Scientist: The target is a cupin type-2 domain-containing protein: MLTPATVGSTSGFMGVAIVQPGDRIGEHYHPYSEEFVYVVCGELEVDLDGEPHPLRPEQGLMIPINMRHRFRNVGNVEARIVFHLGPLAPRPALGHVDTEGTDTVAAAPADRAQVRS

The starting antibody Fv, numbered sequentially along each chain (H: heavy, L: light), is: VH: EVQLVESGGGLVQPKGSLKLSCATSGFTISEASLHWVRQAPGKDLEWVARIGRLLLNYATYYAASVKDRITISRDDSQSMLYLEMNSLRSEDTAMYYCVRHEVSAEGEISYFWGQGTTLTVSS VL: EIQMTQTTSSLSASLGDRVTISCRASQDIDDFLNWYQQQPDGAVKLLIYYASKLASGVPSRFSGSGSGTDYSLTITNLEQEDIATYFCQQAFYSTYTFGGGTKLEIK

This is the structural model for those sequences.
């Protein structure tokens, strides 16, 4: 993660999310930040306001402030995305609002993608 | 009030072409994902195509059965959705519905359907 | 592509009955399942999304259940206005598919 805490960023943060086959980044929104996403590898469906859209390697996407979104790995290999969020929330705890409801097995330990900088 | 009004249906010869229209009102069209769904007489509903909103640069998605013969398009300045169909076949005979996706601030999903327009491909 | 199967093409029931309409997907669709009602005049509306969430303005006598590949729509206290054809639809992929429909008639 490239963040205020790690590199002194002031306008945003950047990271890498890794999603295993059949796993997801659960539905959420960012009340303060736009999110730019670029797919490095893997086959994803992104749900935007509850509608699925395919994302494939070398494709990018901007997700507006307050838009509900979910990333699902629908392929048979690891998916990896680079993401950037900006502007920063007043503090990190306010920057992410989970909205994943009664989806399948939300108790899966890998419900969140691994985040790496 | 949200309204979706399809038009442009009618009788067409096989291998002919036709362009269906859907006039929209009562919402900000640039924020809407829009679909065409069809139903042959006495048959199942069949999703045909979707065109994404401005955010997705109006990305298009097609059912495999119609790929390469059908083009979905939109004109947000005139609040119009279109379906252009070429090389028409008897199996394209159907009622064609214009459908709008909507989401509330609380995340509630809705799909609003027009009344449909009928396309008949004669033998 | 995901095939959606509604094995019962028509159902007859009496007013006040409880009816259950089944839908099966050819693969796990992870609760990405919608139910639609089509009136005899052709008008269509969304009843249920995400397998079990009730759409706005839909009476609470409608409910959805199921998971994985097997899903159901239940109508309790059946009313005359419930005479319709009911379709399931998967939203797991961007290329939507519908079931064959189940026509509900009052006996």
């Amino acid at each position: 993660m490239l963040t205020p805490a790690t590199v002194g960023s002031t306008s945003g943060f950047m990271g890498v999310a890794i999603v295993q086959p059949g796993d997801r980044i659960g539905e959420h929104y960012h009340p303060y930040s736009e999110e730019f996403v670029y797919v490095v590898c893997g086959e994803l469906e992104v749900d935007l306001d509850g509608e699925p859209h395919p994302l494939r390697p070398e494709q990018g996407l901007m997700i507006p402030i307050n838009m509900r979104h979910r990333f699902r790995n629908v392929g048979n290999v690891e998916a990896r995305i680079v993401f950037h969020l900006g502007p920063l929330a007043p503090r990190p705890a306010l920057g992410h609002v989970d909205t994943e409801g009664t989806d399948t097995v939300a108790a899966a330990p890998a419900d969140r993608a691994q985040v790496r900088s | 009030e949200v309204q979706l009004v399809e038009s442009g249906g009618g009788l067409v010869q096989p291998k002919g072409s036709l362009k269906l229209s859907c006039a929209t009102s009562g919402f900000t069209i640039s924020e809407a994902s829009l679909h065409w769904v069809r139903q042959a007489p006495g048959k199942d509903l069949e999703w045909v195509a979707r065109i994404g909103r401005l955010l997705l640069n109006y990305a298009t998605y097609y059912a495999a059965s119609v790929k390469d013969r059908i083009t979905i398009s939109r004109d947000d300045s005139q609040s119009m959705l279109y379906l252009e169909m070429n090389s028409l076949r008897s199996e394209d005979t159907a009622m064609y519905y214009c459908v709008r996706h909507e989401v509330s601030a609380e995340g509630e999903i809705s799909y609003f359907w027009g009344q449909g327009t009928t396309l008949t491909v004669s033998s | 592509e995901i095939q959606m199967t509604q094995t019962t093409s028509s159902l007859s029931a009496s007013l006040g009955d409880r009816v259950t309409i089944s839908c099966r997907a050819s693969q796990d669709i992870d609760d990405f399942l919608n139910w639609y009602q089509q009136q005899p005049d052709g008008a269509v509306k969304l009843l249920i999304y995400y397998a079990s969430k009730l759409a706005s303005g839909v009476p609470s006598r409608f409910s959805g259940s199921g998971s994985g590949t097997d899903y159901s729509l239940t109508i309790t206290n059946l009313e005359q206005e419930d005479i319709a054809t009911y379709f399931c639809q998967q939203a797991f992929y961007s290329t939507y598919t519908f079931g064959g429909g189940t026509k509900l008639e009052i006996k």

Colleague: All structures and binding outcomes here are computed, not measured.

Scientist: What do L:F92D and L:Y96N do in the first round?

Colleague: They are expected to reduce affinity sharply. In CDR-L3, L:Phe92 lies against target Val74 and hydrogen-bonds through its backbone to Arg72, while L:Tyr96 bonds to Glu51 and covers Pro52. With both rings replaced by small polar groups, no reliable pose emerges.

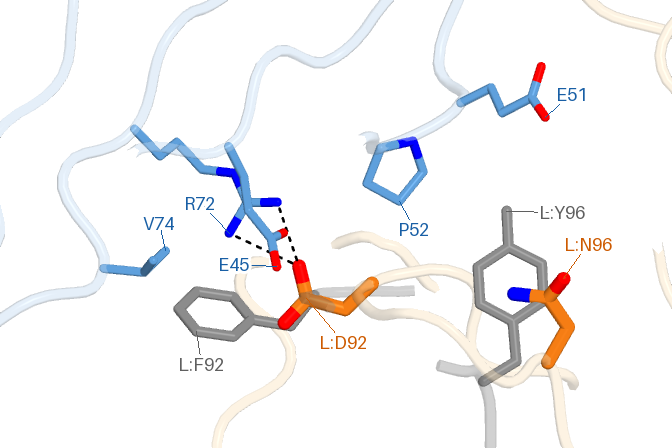
L:F92D and L:Y96N near target Glu51, Pro52, Arg72 and Val74, with old side chains gray, new ones orange and target residues blue. In every panel, a dashed line is a polar contact in that particular model; only those that persist from model to model count as bonds in the text.

Scientist: What about H:H101Y, H:E106D and L:F32N?

Colleague: That set is expected to reduce affinity. In CDR-H3, H:Tyr101 keeps histidine's bond to the target's Asp49 backbone and adds one to Glu51, but the shorter H:Asp106 loses a backbone bond to Arg68. In CDR-L1, L:Asn32 trades ring packing on Arg70 for a hydrogen bond. H:Tyr111 and L:Tyr96 also lose their bonds to Glu51, so the losses may outweigh the gains.

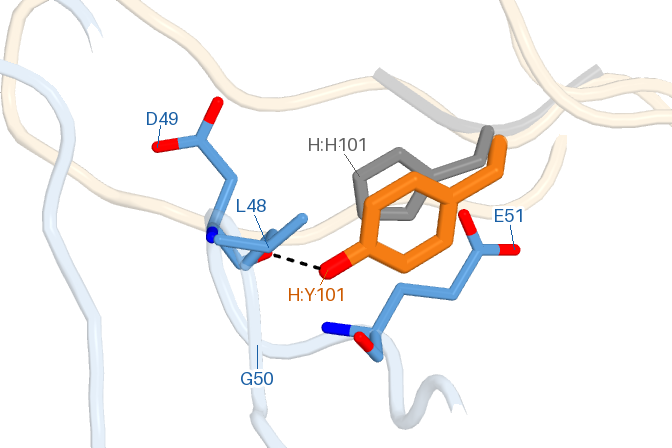
H:H101Y beside target Asp49, Gly50 and Glu51.

Scientist: And L:Y50E, L:A91Y and L:F92E?

Colleague: Affinity is expected to fall. L:Glu92 forms a salt bridge with target Arg72 but gives up Val74, and the bulkier L:Tyr91 reaches Gly50. In CDR-L2, L:Glu50 sits near the target's Glu27, probably a repulsive pairing. H:His35 also loses its bond to Glu51.

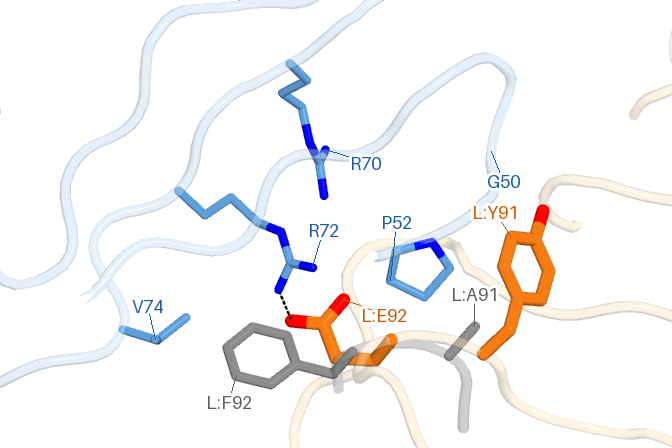
L:F92E and L:A91Y near target Gly50, Arg72 and Val74.

Scientist: How do H:V103M and H:A105P fare?

Colleague: They are expected to enhance affinity, and become the running best. Like valine, H:Met103 rests on target Asp49, but its longer chain also reaches Arg68. H:Pro105 makes a backbone hydrogen bond to Arg68, which alanine only grazes, perhaps because proline stiffens CDR-H3. The gain comes even though H:Tyr111 loses its bond to Glu51.

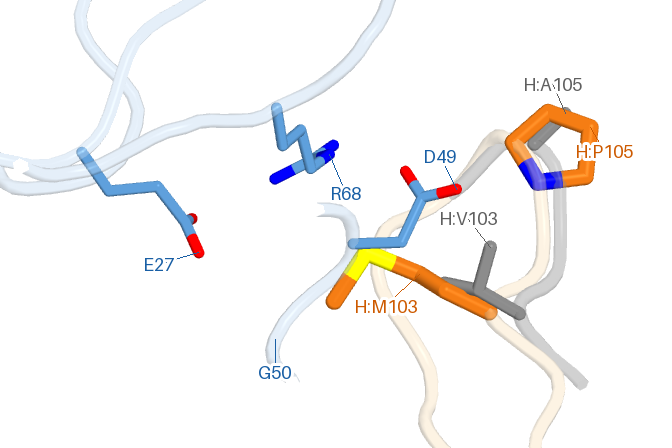
H:V103M and H:A105P near target Asp49 and Arg68.

Scientist: On that design, what of H:H101Y, L:D30I and L:F32D?

Colleague: Affinity is expected to stay about the same, so none is kept. L:Asp32 replaces ring packing with salt bridges to target Arg70 and Arg72, while L:Ile30 gives up a salt bridge to Arg24 and touches Gly22. These trades may cancel. H:Tyr101 preserves the bond to the Asp49 backbone.

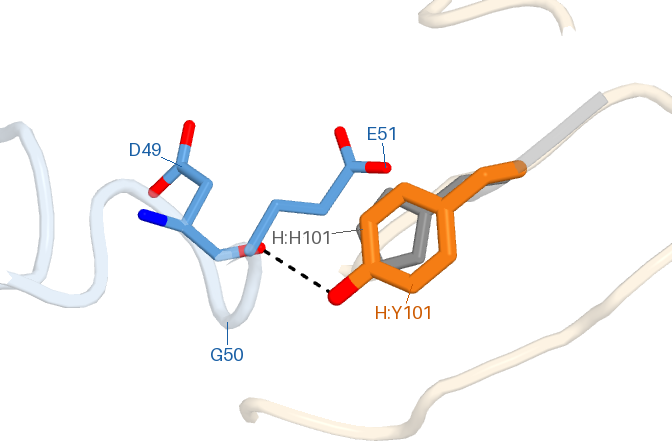
H:H101Y by target Asp49 and Glu51, with the old binder overlaid on the new pose.

Scientist: What happens with H:Y111W, L:S94L and L:Y96I?

Colleague: They are expected to reduce affinity greatly. L:Leu94 gains contact with target Pro54, but L:Ile96 cannot hold Pro52 as tyrosine does, and H:Trp111 finds no stable partner. L:Phe32 also slips off Arg24 and Arg72. As in the first round, losing L:Tyr96 may be costly, though neither round isolates it.

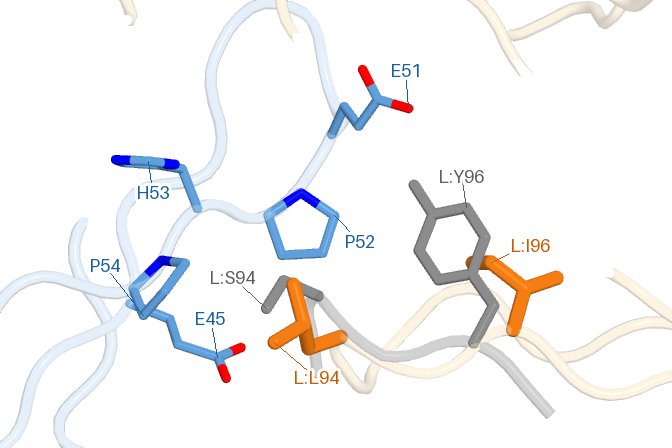
L:S94L and L:Y96I near target Pro52 and Pro54.

Scientist: Take H:S33N, H:G107R and L:S94R.

Colleague: A large drop in affinity is expected. H:Ser33, in CDR-H1, bonds to target Glu51, while H:Gly107 and L:Ser94 only brush the surface. The larger side chains might crowd the interface, but without a trustworthy pose the cause is unclear.

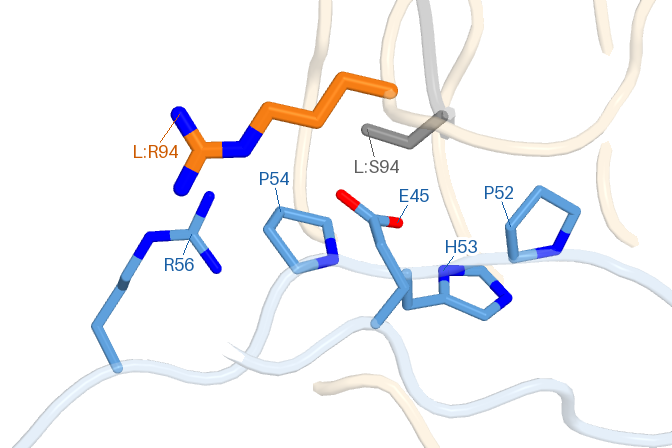
L:S94R near target Glu45, Pro54 and Arg56, with the variant overlaid on the earlier design's pose.

Scientist: And H:G52S, H:H101Y and L:F32Y?

Colleague: This combination is expected to enhance affinity, making it the running best. L:Tyr32 keeps a ring against target Arg72 and adds hydrogen bonds to Asp47, Arg70 and Arg72. A hydroxyl can both donate and accept, which suits this patch of mixed charge. H:Tyr101 retains the Asp49 backbone bond, and H:Ser52, in CDR-H2, skims His53. L:Tyr32 is a plausible driver, but is not tested alone.

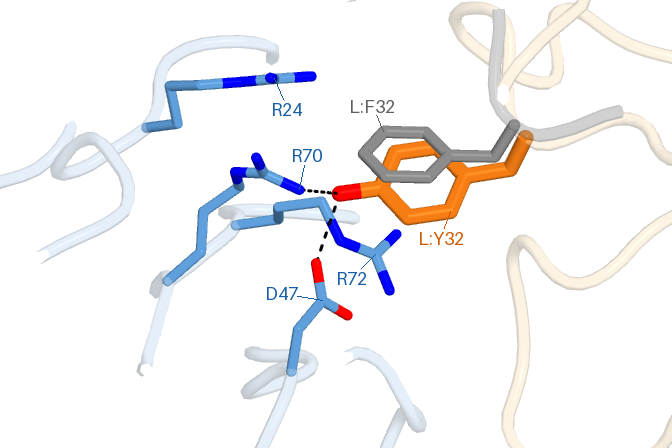
L:F32Y among target Asp47, Arg70 and Arg72, with the old binder overlaid on the new pose.

Scientist: What do H:L56K, L:F92W and L:Y93T bring?

Colleague: They are expected to reduce affinity substantially. H:Lys56 touches target Leu48 and Met67 as leucine does, but brings a charge to hydrophobic neighbors. L:Trp92 keeps phenylalanine's contacts and leans on Arg72. The small L:Thr93 loses tyrosine's packing against Glu45 and Val74. That loss and the misplaced charge could both contribute.

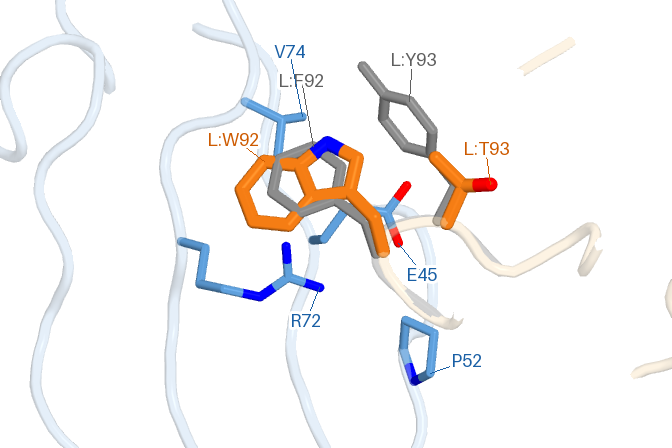
L:F92W and L:Y93T near target Glu45, Arg72 and Val74.

Scientist: How about H:Y101Q with H:M103G?

Colleague: Much weaker affinity is expected. H:Gln101 still meets target Glu51 but loses the Asp49 backbone bond, and H:Gly103 has no side chain to lay on Asp49. The pose moves, breaking the H:Arg53 salt bridge to Asp49 and the H:His35 bond to Glu51. These CDR-H3 positions seem to steady the surrounding network.

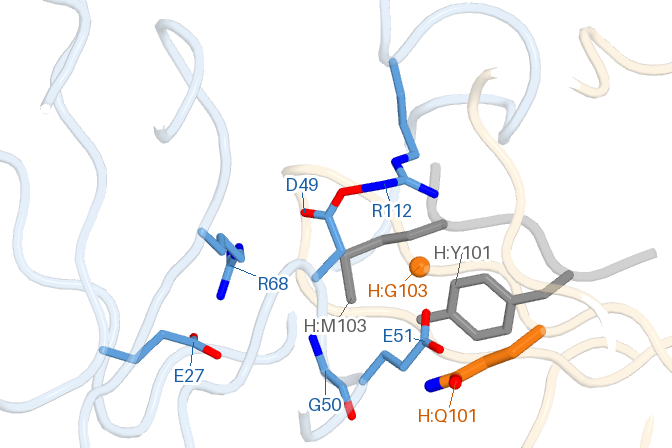
H:Y101Q and H:M103G near target Asp49 and Glu51.

Scientist: What follows from H:L55A, L:A91T and L:Y93L?

Colleague: They are expected to enhance affinity and give the new running best. L:Leu93 covers target Glu45 and Val74 as tyrosine does, and L:Phe92 now settles against Arg72. H:Ala55 gives up leucine's packing on Pro64, while L:Thr91, like alanine, scarcely reaches Pro52. CDR-L3 may fit better, but the contacts do not fully explain the gain.

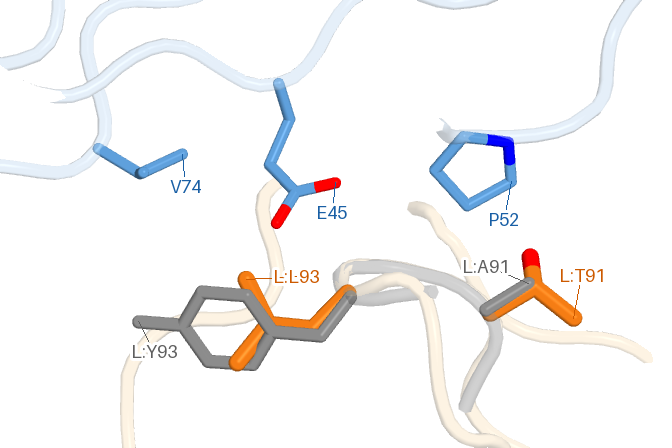
L:Y93L and L:A91T near target Glu45, Pro52 and Val74.

Scientist: Suppose we make H:Y101F, H:M103V and L:L93Y?

Colleague: That is expected to reduce affinity. Lacking a hydroxyl, H:Phe101 rests on target Gly50 and Glu51 but loses the Asp49 backbone bond. H:Val103 and L:Tyr93 restore starting residues and keep the same partners, though L:Phe92 stops packing against Arg72. The missing hydrogen bond is one likely cost.

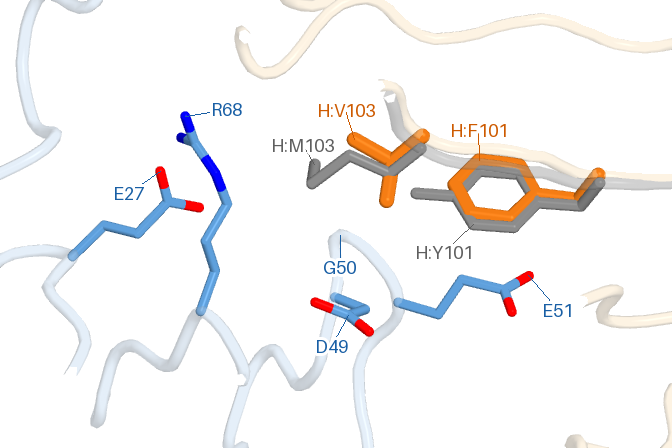
H:Y101F and H:M103V near target Asp49, Gly50 and Glu51.

Scientist: And H:S33G with L:Y50G?

Colleague: Affinity is expected to be essentially unchanged, and the running best stays. H:Gly33 loses serine's hydrogen bond to target Glu51, and L:Gly50 removes a ring that hardly meets the target. H:Tyr101 gains contact with Gly50 on the target. Neither original side chain appears essential.

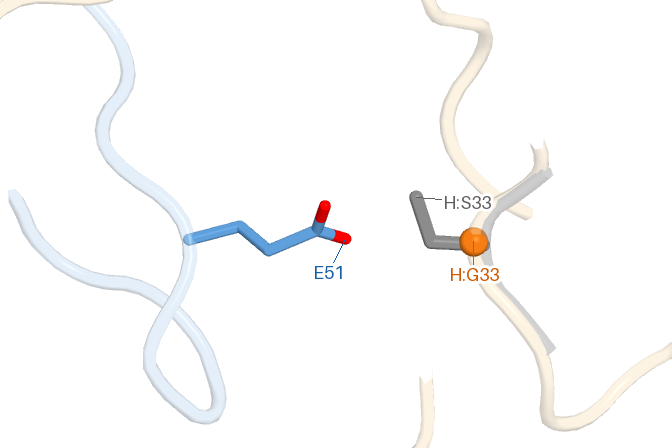
H:S33G beside target Glu51.

Scientist: What about H:P105Y, H:G107Q and L:L93N?

Colleague: These are expected to reduce affinity. H:Tyr105 keeps the backbone bond to target Arg68, and H:Gln107 adds contact with Arg68 and Thr99, but H:Glu106 loses its own backbone bond to Arg68. L:Asn93 gives up leucine's packing on Glu45 and Val74. As with threonine, a small polar residue seems a poor cover for that surface.

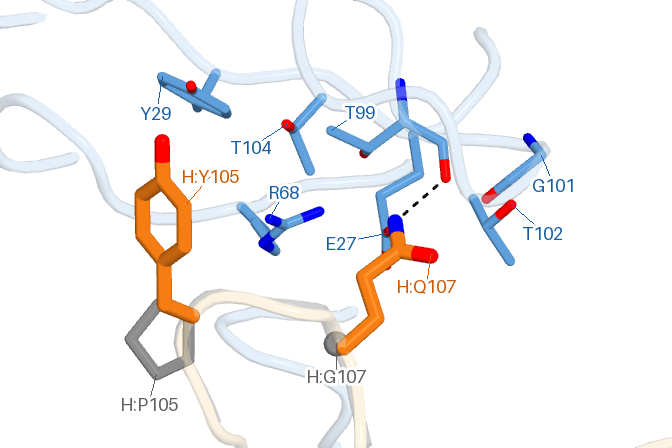
H:G107Q and H:P105Y near target Arg68 and Thr99.

Scientist: How do L:Y32V, L:F92Y and L:S94Q compare?

Colleague: Lower affinity is expected. L:Tyr92 and L:Gln94 preserve their predecessors' contacts, with target Arg72 and Val74 and with Pro54 respectively. L:Val32, short and nonpolar, loses the hydrogen bonds to Asp47, Arg70 and Arg72, making it the likeliest cause.

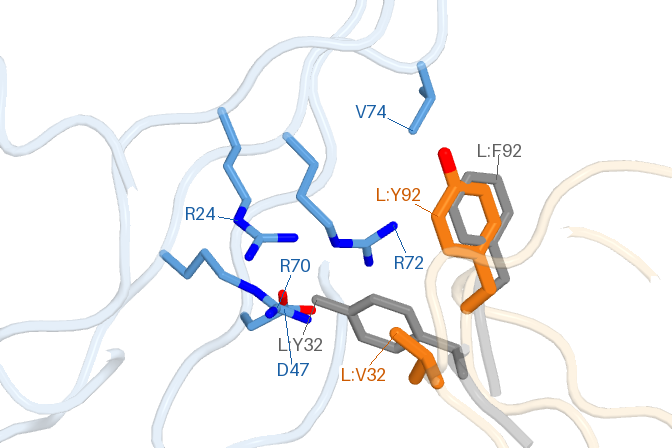
L:F92Y and L:Y32V near target Asp47, Arg70, Arg72 and Val74.

Scientist: And H:Y101L, L:Y50R and L:F92E?

Colleague: They are expected to reduce affinity markedly. H:Leu101 cannot bond to the target's Asp49 backbone. L:Glu92 gains a salt bridge to Arg72 but loses the backbone bond and the packing on Arg72 and Val74. L:Arg50 approaches the like-charged Arg70. With target Glu27 also nearby, either charge at this binder position probably meets repulsion.

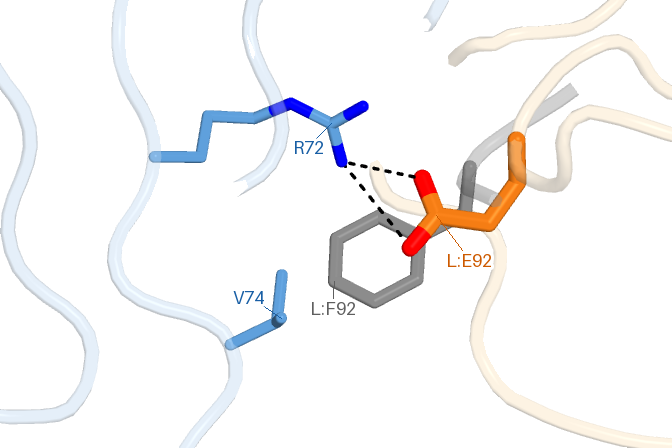
L:F92E beside target Arg72 and Val74.

Scientist: Which design is best overall?

Colleague: The one from round eleven, carrying H:G52S, H:L55A, H:H101Y, H:V103M, H:A105P, L:F32Y, L:A91T and L:Y93L. It has a confidently modelled interface and is expected to enhance affinity greatly over the start: VH: EVQLVESGGGLVQPKGSLKLSCATSGFTISEASLHWVRQAPGKDLEWVARISRLALNYATYYAASVKDRITISRDDSQSMLYLEMNSLRSEDTAMYYCVRYEMSPEGEISYFWGQGTTLTVSS VL: EIQMTQTTSSLSASLGDRVTISCRASQDIDDYLNWYQQQPDGAVKLLIYYASKLASGVPSRFSGSGSGTDYSLTITNLEQEDIATYFCQQTFLSTYTFGGGTKLEIK

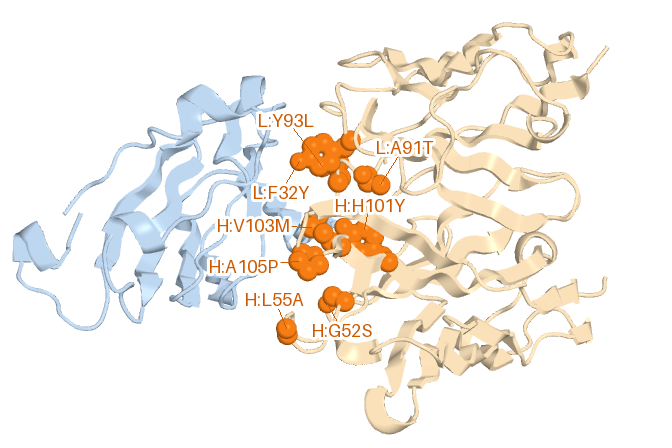
The final complex, with the target pale blue, the binder pale orange and side chains that differ from the start as orange spheres.

Scientist: So what does this target want from a binder?

Colleague: The predictions favor polar and basic partners for its acidic Asp49 and Glu51, supplied by H:His35, H:Arg50 and H:Arg53. They favor a ring that hydrogen-bonds to the Asp49 backbone, as H:Tyr101 does, with H:Met103 alongside and the backbones of H:Pro105 and H:Glu106 holding target Arg68.

At the target's arginine patch, they favor L:Tyr32 linking Asp47, Arg70 and Arg72, with L:Asp30 pairing with Arg24. Elsewhere they favor hydrophobic cover: L:Phe92 and L:Leu93 on target Val74, L:Tyr96 on Pro52, and H:Leu56 on Leu48 and Met67.

Since replacements come in groups, the cautions are inferences. The predictions disfavor charges at L:50, H:56 and L:92, small polar residues at L:93, enlarging L:Ser94, and giving up either L:Tyr96 or the hydrogen bond from H:101.